The target is a sugar phosphate isomerase/epimerase from a Chloroflexota bacterium, possibly a single domain of it.

Target sequence: MNKTRVALLGTFADLHTHAIQYDLDELTRVVSETQPDLLGVEIERDEFERGDLGRAPIEVREALVPLARRSDAVIVPIGAASPDELRAPQAGLRAPLTRALDAALQALLKLANDARRVNSTWVGHSCGLICHLEEHTCGPRGRQAWKNTNERMLANIIAMVERDPGTRILAAVQCRRKHWLEPKMRAMPEIELVNYWEL

Starting nanobody (VHH), numbered sequentially along the chain: QVQLVESGGGLVQAGGSLRLSCAASGFTFSNYVRWWYRQAPGKEREWVAAISSRGSQTWYADSVKGRFTISRDNAKNTVYLQMNSLKPEDTAVYYCNVFVISRRSGFRDYWGQGTQVTVSA

Structure prediction before any mutation:
């Protein structure tokens, strides 16, 4: 059975604009050196087709789409994040706990600081633990939004895989999604899940 | 010309069932993921379900999981949505969709015209 090589590239959203090594220029360099055939990005299909990037994460709008347009990579919209994802409850003891977990995640990402470390297995497990705790401390609306978005993004990634098994696929997803997506992709016999530097 | 045509919508009492169909013509989608979306009045269109090309993998929005079942018949180029235990909040226009990706031309998003499902209390 021919397998399709797929890599998830964890991104930082607004943190890419902070004073860190994994900024927008570094993200551009990483993707440019990877040279994927298909580049999955967090944007809705209709928004991308209209050229309306205003709601896209900054890394999609300012780095990934411009890079793909000057390369042979094909942009594939895989769905946009919901603002309700992992949303802290409005009141109760779980609200400050959820906010503290989000702050801890951002601190971990700033400490990891570079693309390879952030996308490594070790940091991925730490991020996964924090996100898992957030899934249990956020409100049910936040948990449902998180799950619905990840399921839909997974289905879009599978749609890329089912077309051409020789295709090299890089899906740029917020790094907190990797712990949810990777186990499910690893269970699929048609996917060879690799690190972005191995694609 | 590629067309997706939904059918099977209608009016049903809460707790009832409907089976939607989406037949495709002008192209064969046996190698593509098939999708269902819905849009209630005044709301954004929301994803409902998806099914892999062979039918071996299915994905559902949490709001419909356990009540809706997506299936496909590749010989008929058709995808189905069995909707059980319907609730008034399931009232919407239901759309089928195919997302076609090509290394040469990018992607194309094919949508049907939609079929109305109305669930009365």
């Amino acid at each position: 059975m021919n397998k399709t090589r797929v890599a998830l590239l964890g991104t930082f959203a607004d943190l890419h604009t902070h004073a860190i090594q994994y900024d927008l220029d570094e993200l551009t360099r990483v993707v440019s050196e990877t040279q994927p055939d298909l580049l999955g990005v967090e944007i809705e299909r209709d928004e991308f087709e209209r050229g309306d990037l205003g709601r896209a994460p900054i890394e999609v709008r300012e780095a990934l789409v411009p890079l793909a347009r000057r390369s042979d990579a094909v942009i594939v919209p895989i769905g946009a994040a919901s603002p309700d994802e992992l949303r802290a409850p409005q009141a109760g003891l779980r609200a400050p706990l959820t906010r503290a977990l989000d702050a801890a995640l951002q601190a971990l990402l700033k400490l990891a600081n570079d693309a390879r470390r952030v996308n490594s297995t070790w940091v991925g497990h730490s991020c996964g633990l924090i996100c898992h705790l957030e899934e249990h401390t956020c409100g049910p609306r936040g948990r449902q939004a998180w799950k619905n978005t990840n399921e839909r993004m997974l289905a879009n990634i599978i749609a890329m895989v089912e077309r051409d098994p020789g295709t090299r696929i890089l899906a740029a997803v917020q790094c907190r999604r990797k712990h949810w997506l990777e186990p499910k992709m690893r269970a699929m016999p048609e996917i060879e899940l690799v690190n972005y530097w191995e694609l | 010309q590629v067309q997706l045509v939904e059918s099977g919508g209608g009016l049903v009492q809460a707790g009832g069932s409907l089976r939607l169909s989406c037949a495709a013509s002008g192209f064969t989608f046996s190698n593509y993921v098939r999708w269902w979306y819905r849009q209630a009045p005044g709301k954004e269109r929301e994803w409902v379900a998806a099914i892999s090309s062979r039918g071996s993998q299915t994905w559902y929005a949490d709001s419909v999981k356990g009540r809706f079942t997506i299936s496909r018949d590749n010989a008929k180029n058709t995808v189905y949505l069995q909707m059980n235990s319907l609730k008034p909040e399931d009232t919407a226009v239901y759309y089928c969709n195919v997302f076609v990706i090509s290394r040469r031309s990018g992607f194309r998003d094919y949508w049907g015209q939609g079929t109305q499902v109305t669930v009365s209390a």

Every structure and outcome described here is a computational prediction, not a measurement.

## Step 1: position 52

Q: What does p.Ser52Asp do in the binder's CDR2?

A: It is predicted to be advantageous, and Asp52 is carried forward. Ser52 only grazes target Glu162, whereas Asp52 puts a negative charge near target Glu162 and Glu190. Like charges normally repel, so these contacts do not explain the gain. A new salt bridge elsewhere, from binder Arg103 to target Asp164, may contribute.

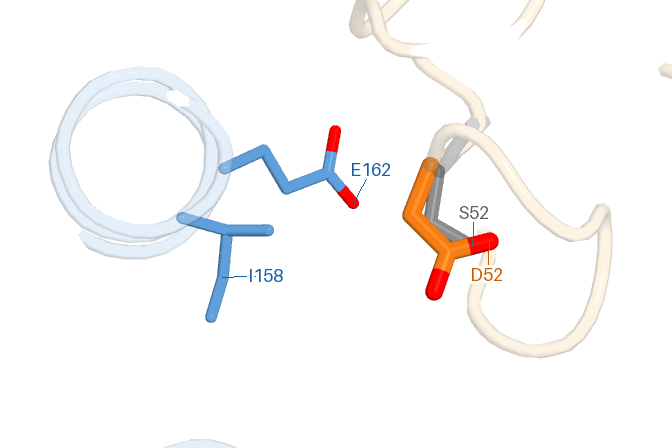
The p.Ser52Asp site beside target Ile158 and Glu162, with the old side chain in gray, the new one in orange and target residues in blue. Dashes in these pictures mark polar contacts in a single prediction; only those that persist from model to model count as bonds in the text.

## Step 2: positions 31, 33 and 101

Q: How does the binder fare with p.Asn31Asp, p.Val33Leu and p.Ile101Met?

A: The trio is predicted to be severely damaging and is dropped. No reliable complex emerges. In the best design so far, Asn31 hardly reaches target Glu162, Val33 rests on target Ile158 and Ala159, and Ile101 nestles against target Leu38, Val76, Ala159, Met160 and Arg163. Longer side chains may fit this largely hydrophobic patch poorly, but no substitution can be singled out.

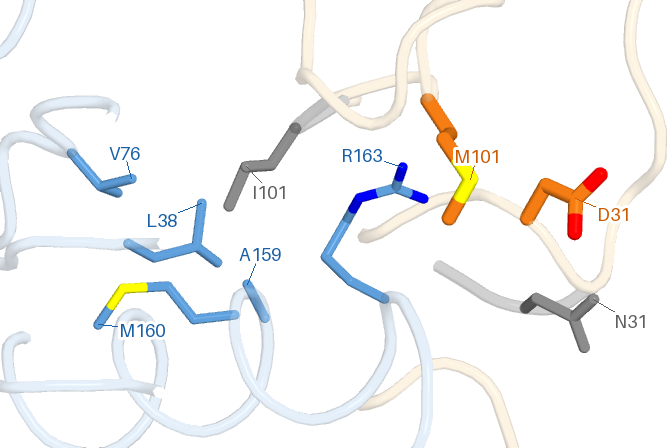
Substitutions p.Ile101Met and p.Asn31Asp, overlaid on the earlier pose, with target Leu38, Val76, Ala159, Met160 and Arg163.

## Step 3: positions 31, 57 and 107

Q: What follows from p.Asn31Gly, p.Gln57Tyr and p.Phe107Tyr?

A: The variant is superior by the score, and all three substitutions are kept. Gly31 remains at the fringe. Tyr57 preserves the glutamine's contact with target Met188 and hydrogen bond to target Glu190, and also lies against Glu190. Tyr107 stays on target Phe48 and Pro77, though it loses the phenylalanine's contact with target Glu49. Tyrosine's pairing of a broad ring with a hydroxyl plausibly suits position 57, but the credit belongs to the set.

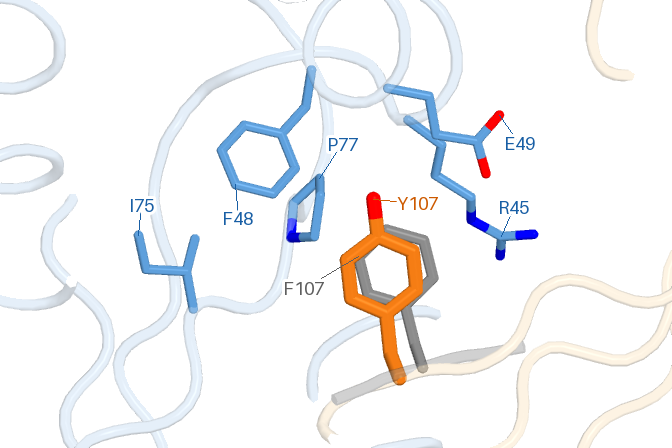
The p.Phe107Tyr site with target Arg45, Phe48, Glu49 and Pro77.

## Step 4: positions 59 and 107

Q: What happens with p.Trp59Lys and p.Tyr107Ile?

A: They are predicted to diminish binding sharply, and neither is retained. The variant cannot be placed on the target with confidence. Binder Trp59 had covered Ala155 and Ile158 on a target helix, and Tyr107 had met target Phe48 and Pro77. A charge on the first nonpolar surface, or the loss of a flat ring on the second, could be responsible.

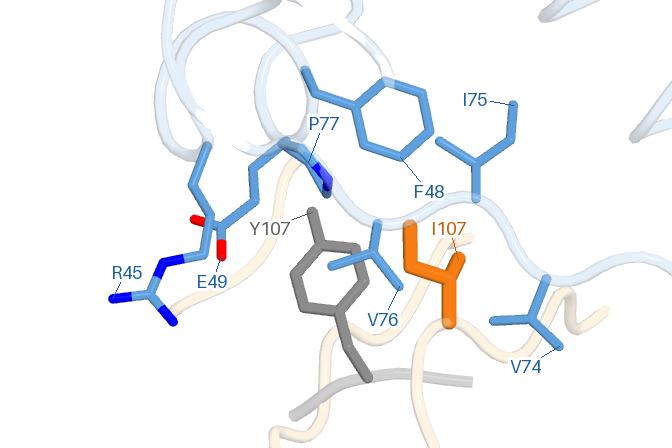
The p.Tyr107Ile site with target Phe48, Val76 and Pro77.

## Step 5: positions 53 and 103

Q: Where do p.Ser53Thr and p.Arg103Glu lead?

A: The result is far inferior by the score and is discarded. It has no dependable binding geometry. Before the change, Ser53 hydrogen-bonds to target Glu162, and Arg103 forms a salt bridge with target Asp37. Reversing the charge at 103 would turn that attraction into repulsion, a likely cause, although threonine's extra methyl group may also matter.

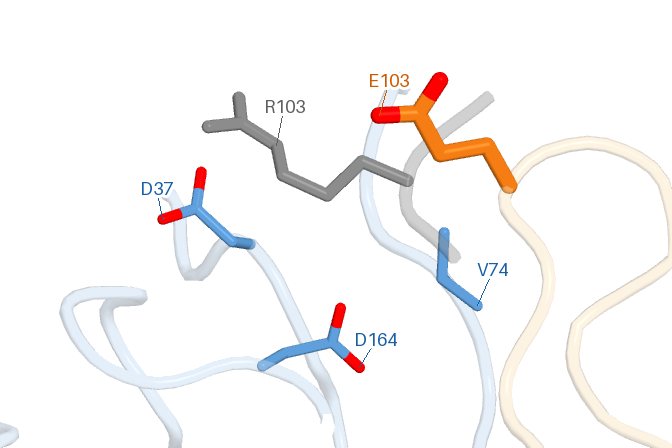
The p.Arg103Glu site with target Asp37, Val74 and Asp164.

## Step 6: positions 32 and 106

Q: What is the effect of p.Tyr32Val with p.Gly106Ser?

A: The pair is predicted to be tolerated, with no clear gain, and is not adopted. Tyr32 leans on target Arg163 and hydrogen-bonds to it, while the shorter Val32 merely brushes target Glu162. Position 106 skims target Val74 as either glycine or serine, and binder Arg103 loses its packing against target Asp37. The Tyr32 contacts therefore appear dispensable in this setting.

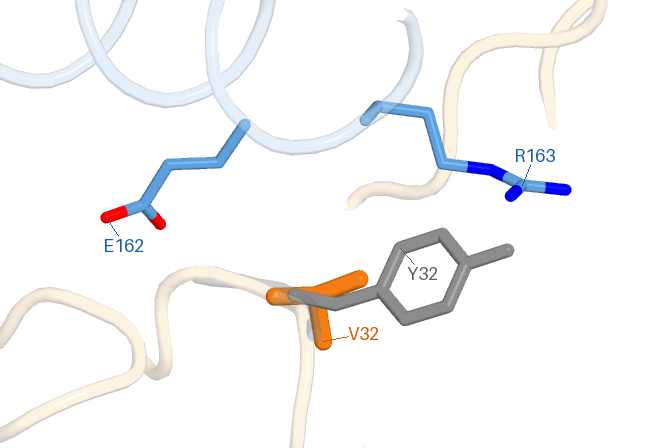
The p.Tyr32Val site with target Glu162 and Arg163.

## Step 7: positions 32 and 107

Q: How do p.Tyr32Leu and p.Tyr107Arg perform?

A: Predicted binding falls steeply, so the best design so far stands. The modelling finds no convincing complex. Since step 6 does without Tyr32's contacts to target Arg163, suspicion falls mainly on binder Arg107. It swaps the ring on target Phe48 and Pro77 for a flexible, charged chain, probably a poor partner for those nonpolar residues.

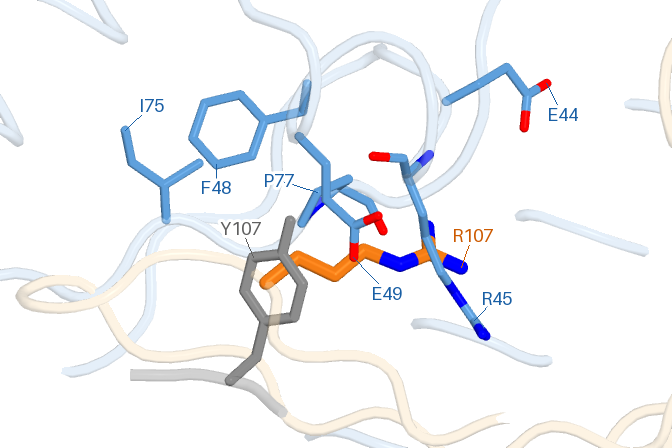
Substitution p.Tyr107Arg, overlaid on the earlier pose, with target Arg45, Phe48, Glu49 and Pro77.

## Step 8: positions 106 and 107

Q: And if p.Gly106Ile accompanies p.Tyr107Arg?

A: This pairing is predicted to be highly damaging and is set aside. Neither new residue holds a consistent contact with the target, so Gly106's light touch on target Val74 and Tyr107's packing on target Phe48 and Pro77 both disappear. Arginine at 107 is the common factor with step 7, though a bulky isoleucine could also distort CDR3.

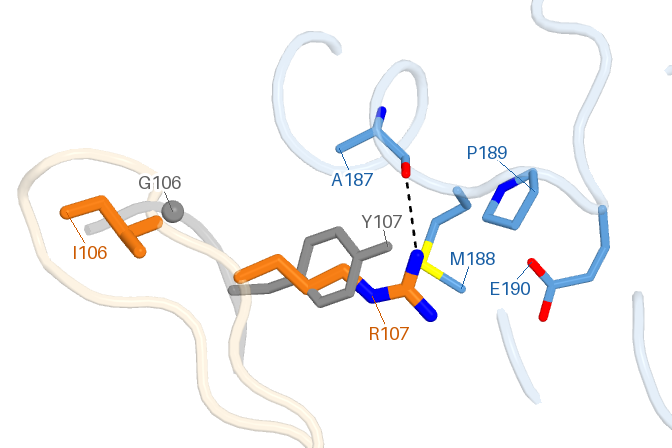
Substitutions p.Tyr107Arg and p.Gly106Ile, with the old binder overlaid on the new pose and target Ala187 to Glu190 drawn.

## Step 9: positions 52 and 109

Q: What comes of p.Asp52Tyr and p.Asp109Leu?

A: By the score the variant is inferior, and it goes no further. Tyr52 lies against target Ile158, Glu162 and Glu190, while binder Val33 loses Ile158 and binder Arg54 gains a salt bridge to Glu190. Leu109 touches target Arg45 in place of the aspartate's salt bridge, and removes a negative charge near target Glu49. The large ring at 52 may disturb neighbouring packing, but the two effects cannot be separated.

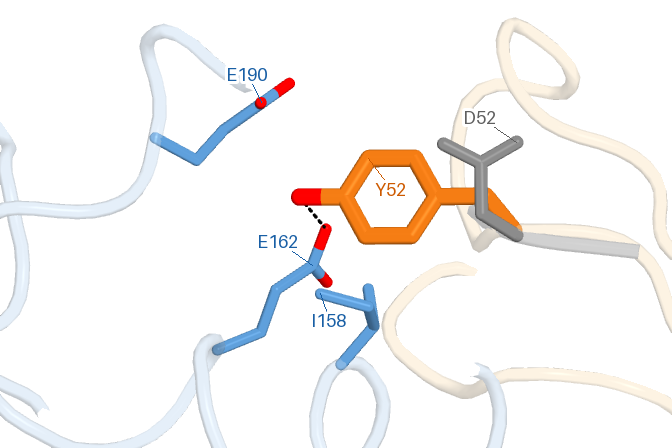
The p.Asp52Tyr site with target Ile158, Glu162 and Glu190.

## Step 10: positions 101 and 107

Q: How does CDR3 respond to p.Ile101Lys and p.Tyr107Trp?

A: A large loss of binding is predicted, and both are dropped. No trustworthy complex is obtained. Lysine would bring a charge to where Ile101 meets target Leu38, Val76 and Met160, and close to the positive target Arg163. Tryptophan remains aromatic but may be too large for Tyr107's place on target Phe48 and Pro77. Either could account for the loss.

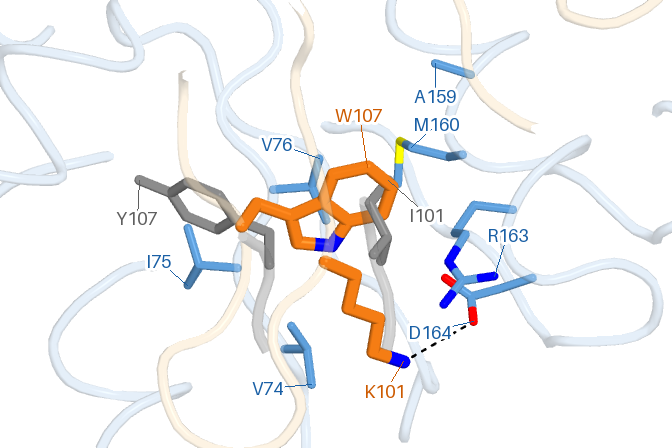
Substitutions p.Tyr107Trp and p.Ile101Lys with target Val76, Ala159, Met160 and Arg163.

## Step 11: position 52

Q: What does p.Asp52Lys do on its own?

A: It is predicted to be strongly damaging, so Asp52 stays. Lys52 replaces the like-charge pairing with a salt bridge to target Glu190 and lies against target Ile158 and Glu162. However, binder Tyr57 loses its hydrogen bond and packing with Glu190, and binder Val33 loses Ile158. As with tyrosine, a larger residue here seems to displace its neighbours' contacts, which may outweigh the attractive charge pair.

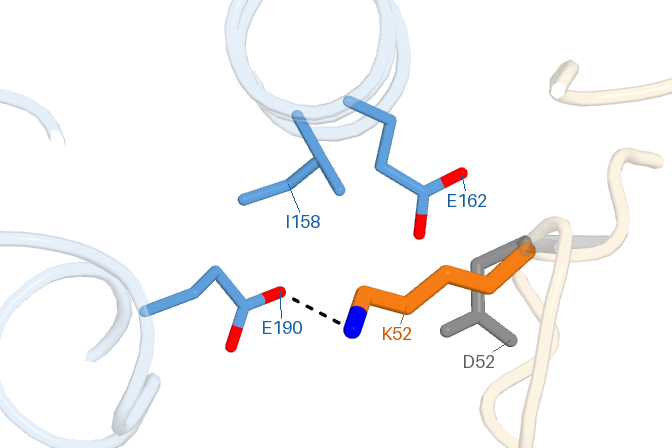
The p.Asp52Lys site with target Ile158, Glu162 and Glu190.

## Step 12: position 33

Q: How does p.Val33Lys affect the design?

A: This substitution alone is predicted to diminish binding greatly, and Val33 remains. The variant lacks a credible bound arrangement. Valine sits against Ile158 and Ala159 on the target helix, where a long, charged chain probably finds too little room or water. A tight fit would also agree with the leucine variant in step 2.

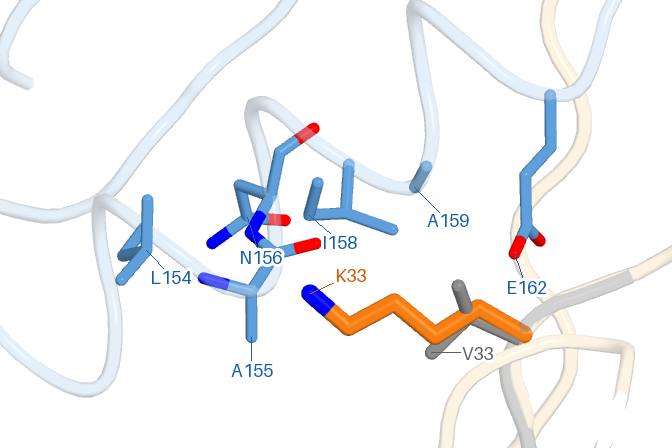
Substitution p.Val33Lys, overlaid on the earlier pose, with target Ala155, Ile158, Ala159 and Glu162.

## Step 13: positions 99 and 107

Q: What results from p.Phe99Pro with p.Tyr107Gly?

A: The design is much inferior by the score and is not pursued. Its position on the target is unresolved. Two rings go at once: Phe99 from target Arg45 and Val76, and Tyr107 from target Phe48 and Pro77. Glycine has no side chain to cover the latter pair, which fits the earlier losses involving 107, but proline's part is not isolated.

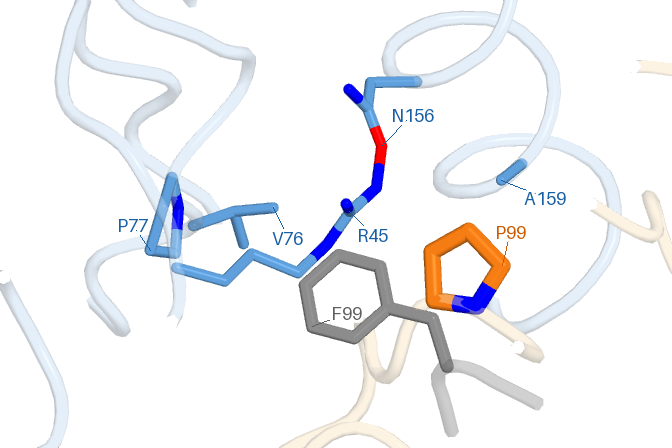
The p.Phe99Pro site with target Arg45, Val76 and Pro77.

## Step 14: positions 53, 59 and 103

Q: What do p.Ser53Gly, p.Trp59Ile and p.Arg103Lys do together?

A: They are predicted to be tolerated, scoring about level, and the best design so far is unchanged. Gly53 gives up serine's hydrogen bonds to target Glu162, and binder Tyr32 loses target Arg163. Position 59 shifts from target Ala155 and Ile158 to Glu151 and Arg152. Binder Tyr57 picks up target Leu154, Ala155 and a hydrogen bond to the Glu151 backbone, perhaps compensating. Lys103 still touches target Asp37 but bridges to target Asp164, suggesting that either positive residue can serve.

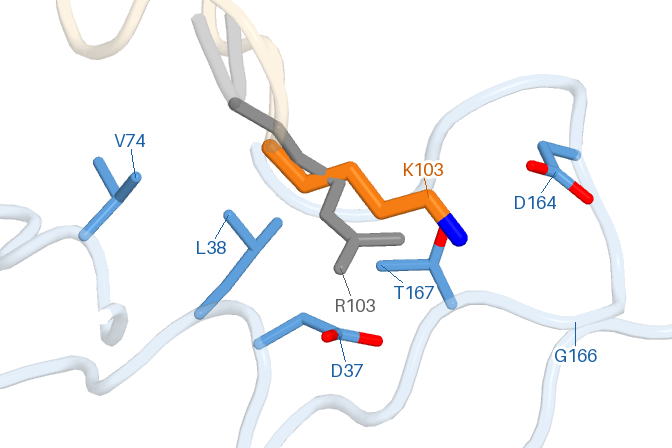
The p.Arg103Lys site with target Asp37, Leu38 and Asp164.

## Step 15: positions 31 and 35

Q: How does the binder take p.Gly31Glu and p.Trp35Lys?

A: The pair is predicted to be very damaging and is rejected. Glu31, like the glycine, has only marginal contact. Trp35 had rested on target Ala155 and Asn156, whereas Lys35 hydrogen-bonds to Asn156 and brings a positive charge near target Arg45. New contacts appear, including a hydrogen bond from binder Tyr37 to target Arg45, but binder Tyr57 lets go of target Glu190. Trading the ring for a repelled charge is the likelier cause.

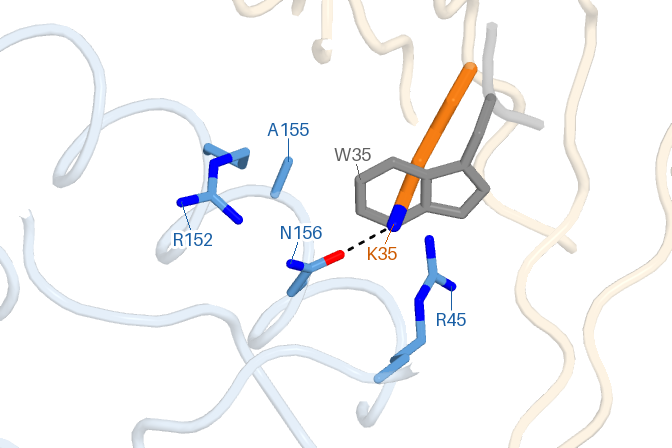
The p.Trp35Lys site with target Arg45, Ala155 and Asn156.

## Step 16: positions 31, 57 and 107

Q: What about p.Gly31Val, p.Tyr57Asp and p.Tyr107Met?

A: This set ranks far below the best design so far and is abandoned. No complex is modelled with confidence. Aspartate would put a negative charge where Tyr57 meets target Met188 and Glu190, and methionine removes the ring from target Phe48 and Pro77. Both are plausible liabilities, and valine may also restrict the CDR1 backbone at the peripheral Gly31.

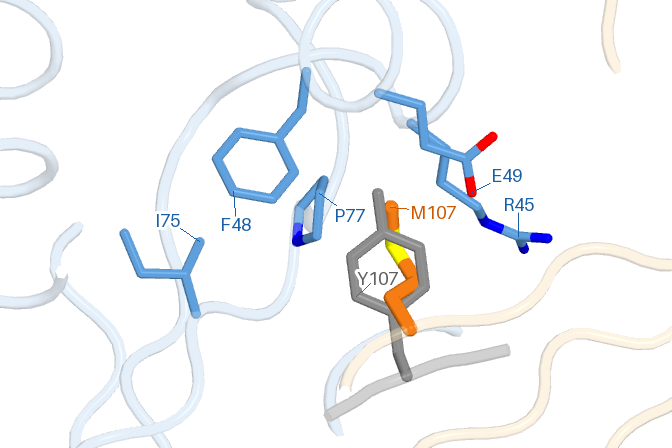
The p.Tyr107Met site with target Arg45, Phe48, Glu49 and Pro77.

## Step 17: positions 99 and 109

Q: What happens when p.Phe99Pro joins p.Asp109Asn?

A: Together they are predicted to boost binding, and both are carried forward. Pro99 scarcely reaches target Arg45, giving up the phenylalanine's packing there and on target Val76. Asn109 loses the salt bridge to target Arg45 but replaces a like-charge encounter with target Glu49 with a hydrogen bond and close contact.

Elsewhere, binder Trp111 settles on target Arg45, binder Val33 reaches target Glu162, and the binder's own Arg45 bridges to target Asp46. Relieved repulsion and a reshaped CDR3 may both help. The result also points to Gly107 as the likelier problem in step 13.

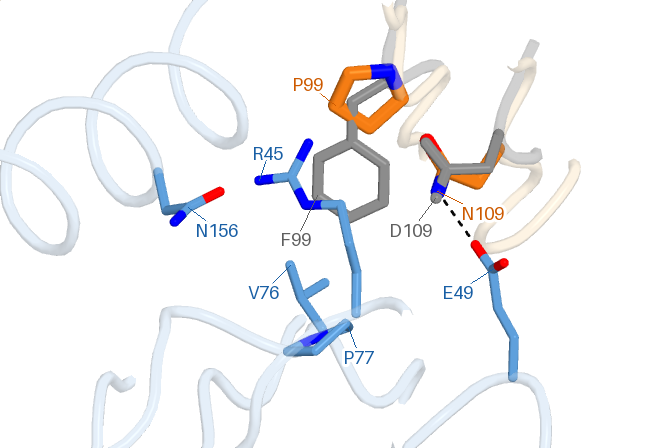
Substitutions p.Asp109Asn and p.Phe99Pro with target Arg45, Glu49 and Val76.

## Step 18: positions 53, 97 and 109

Q: What is the outcome of p.Ser53Thr, p.Asn97Leu and p.Asn109Glu?

A: The combination is predicted to be damaging and is not kept. Thr53 loses serine's hydrogen bonds to target Glu162, and Leu97 touches target Arg45 without the asparagine's hydrogen bond. Glu109 restores a salt bridge to that arginine, but again sets a negative charge beside target Glu49. Binder Tyr32 also loses its hydrogen bond to target Arg163. The lost polar contacts and renewed repulsion may share the blame.

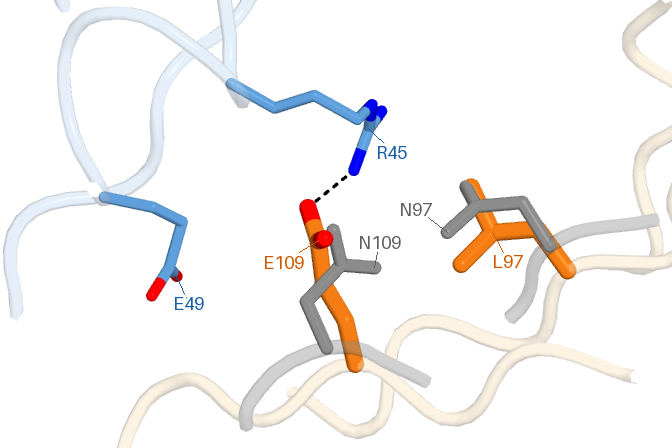
Substitutions p.Asn109Glu and p.Asn97Leu with target Arg45 and Glu49.

## The resulting design

The best design overall comes from step 17 and carries p.Asn31Gly, p.Ser52Asp, p.Gln57Tyr, p.Phe99Pro, p.Phe107Tyr and p.Asp109Asn. It is far superior to the start by the score, and its interface is predicted with confidence.

Final sequence: QVQLVESGGGLVQAGGSLRLSCAASGFTFSGYVRWWYRQAPGKEREWVAAIDSRGSYTWYADSVKGRFTISRDNAKNTVYLQMNSLKPEDTAVYYCNVPVISRRSGYRNYWGQGTQVTVSA

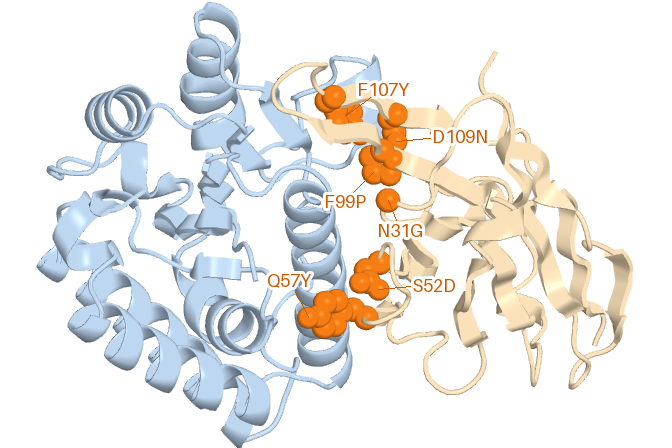
The whole final complex, with the target in pale blue, the binder in pale orange and side chains that differ from the start as orange spheres.

## What this target wants

The predictions favor close nonpolar packing along the target helix around Ala155 to Met160: a compact valine at binder 33, tryptophan at 35, and isoleucine at 101, which also reaches target Leu38 and Val76. Position 59 appears to accept tryptophan or isoleucine. At 107 they favor tyrosine or phenylalanine on target Phe48 and Pro77, since every variant with another residue there fares much worse, though always alongside other substitutions.

Around this core, they favor a positive residue at binder 103 for target Asp37 and Asp164, tyrosine at 57 for target Met188 and Glu190, and a short residue at 52, preferably aspartate. Neutral asparagines at 97 and 109 suit target Arg45 and Glu49, the latter in company with binder Pro99. Binder Tyr32 and Ser53 seem more negotiable.

The predictions argue against lysine in the nonpolar core, long or bulky residues at 33 and 52, and a negative charge at 103. They also discourage adding a salt bridge at the expense of neighbouring contacts.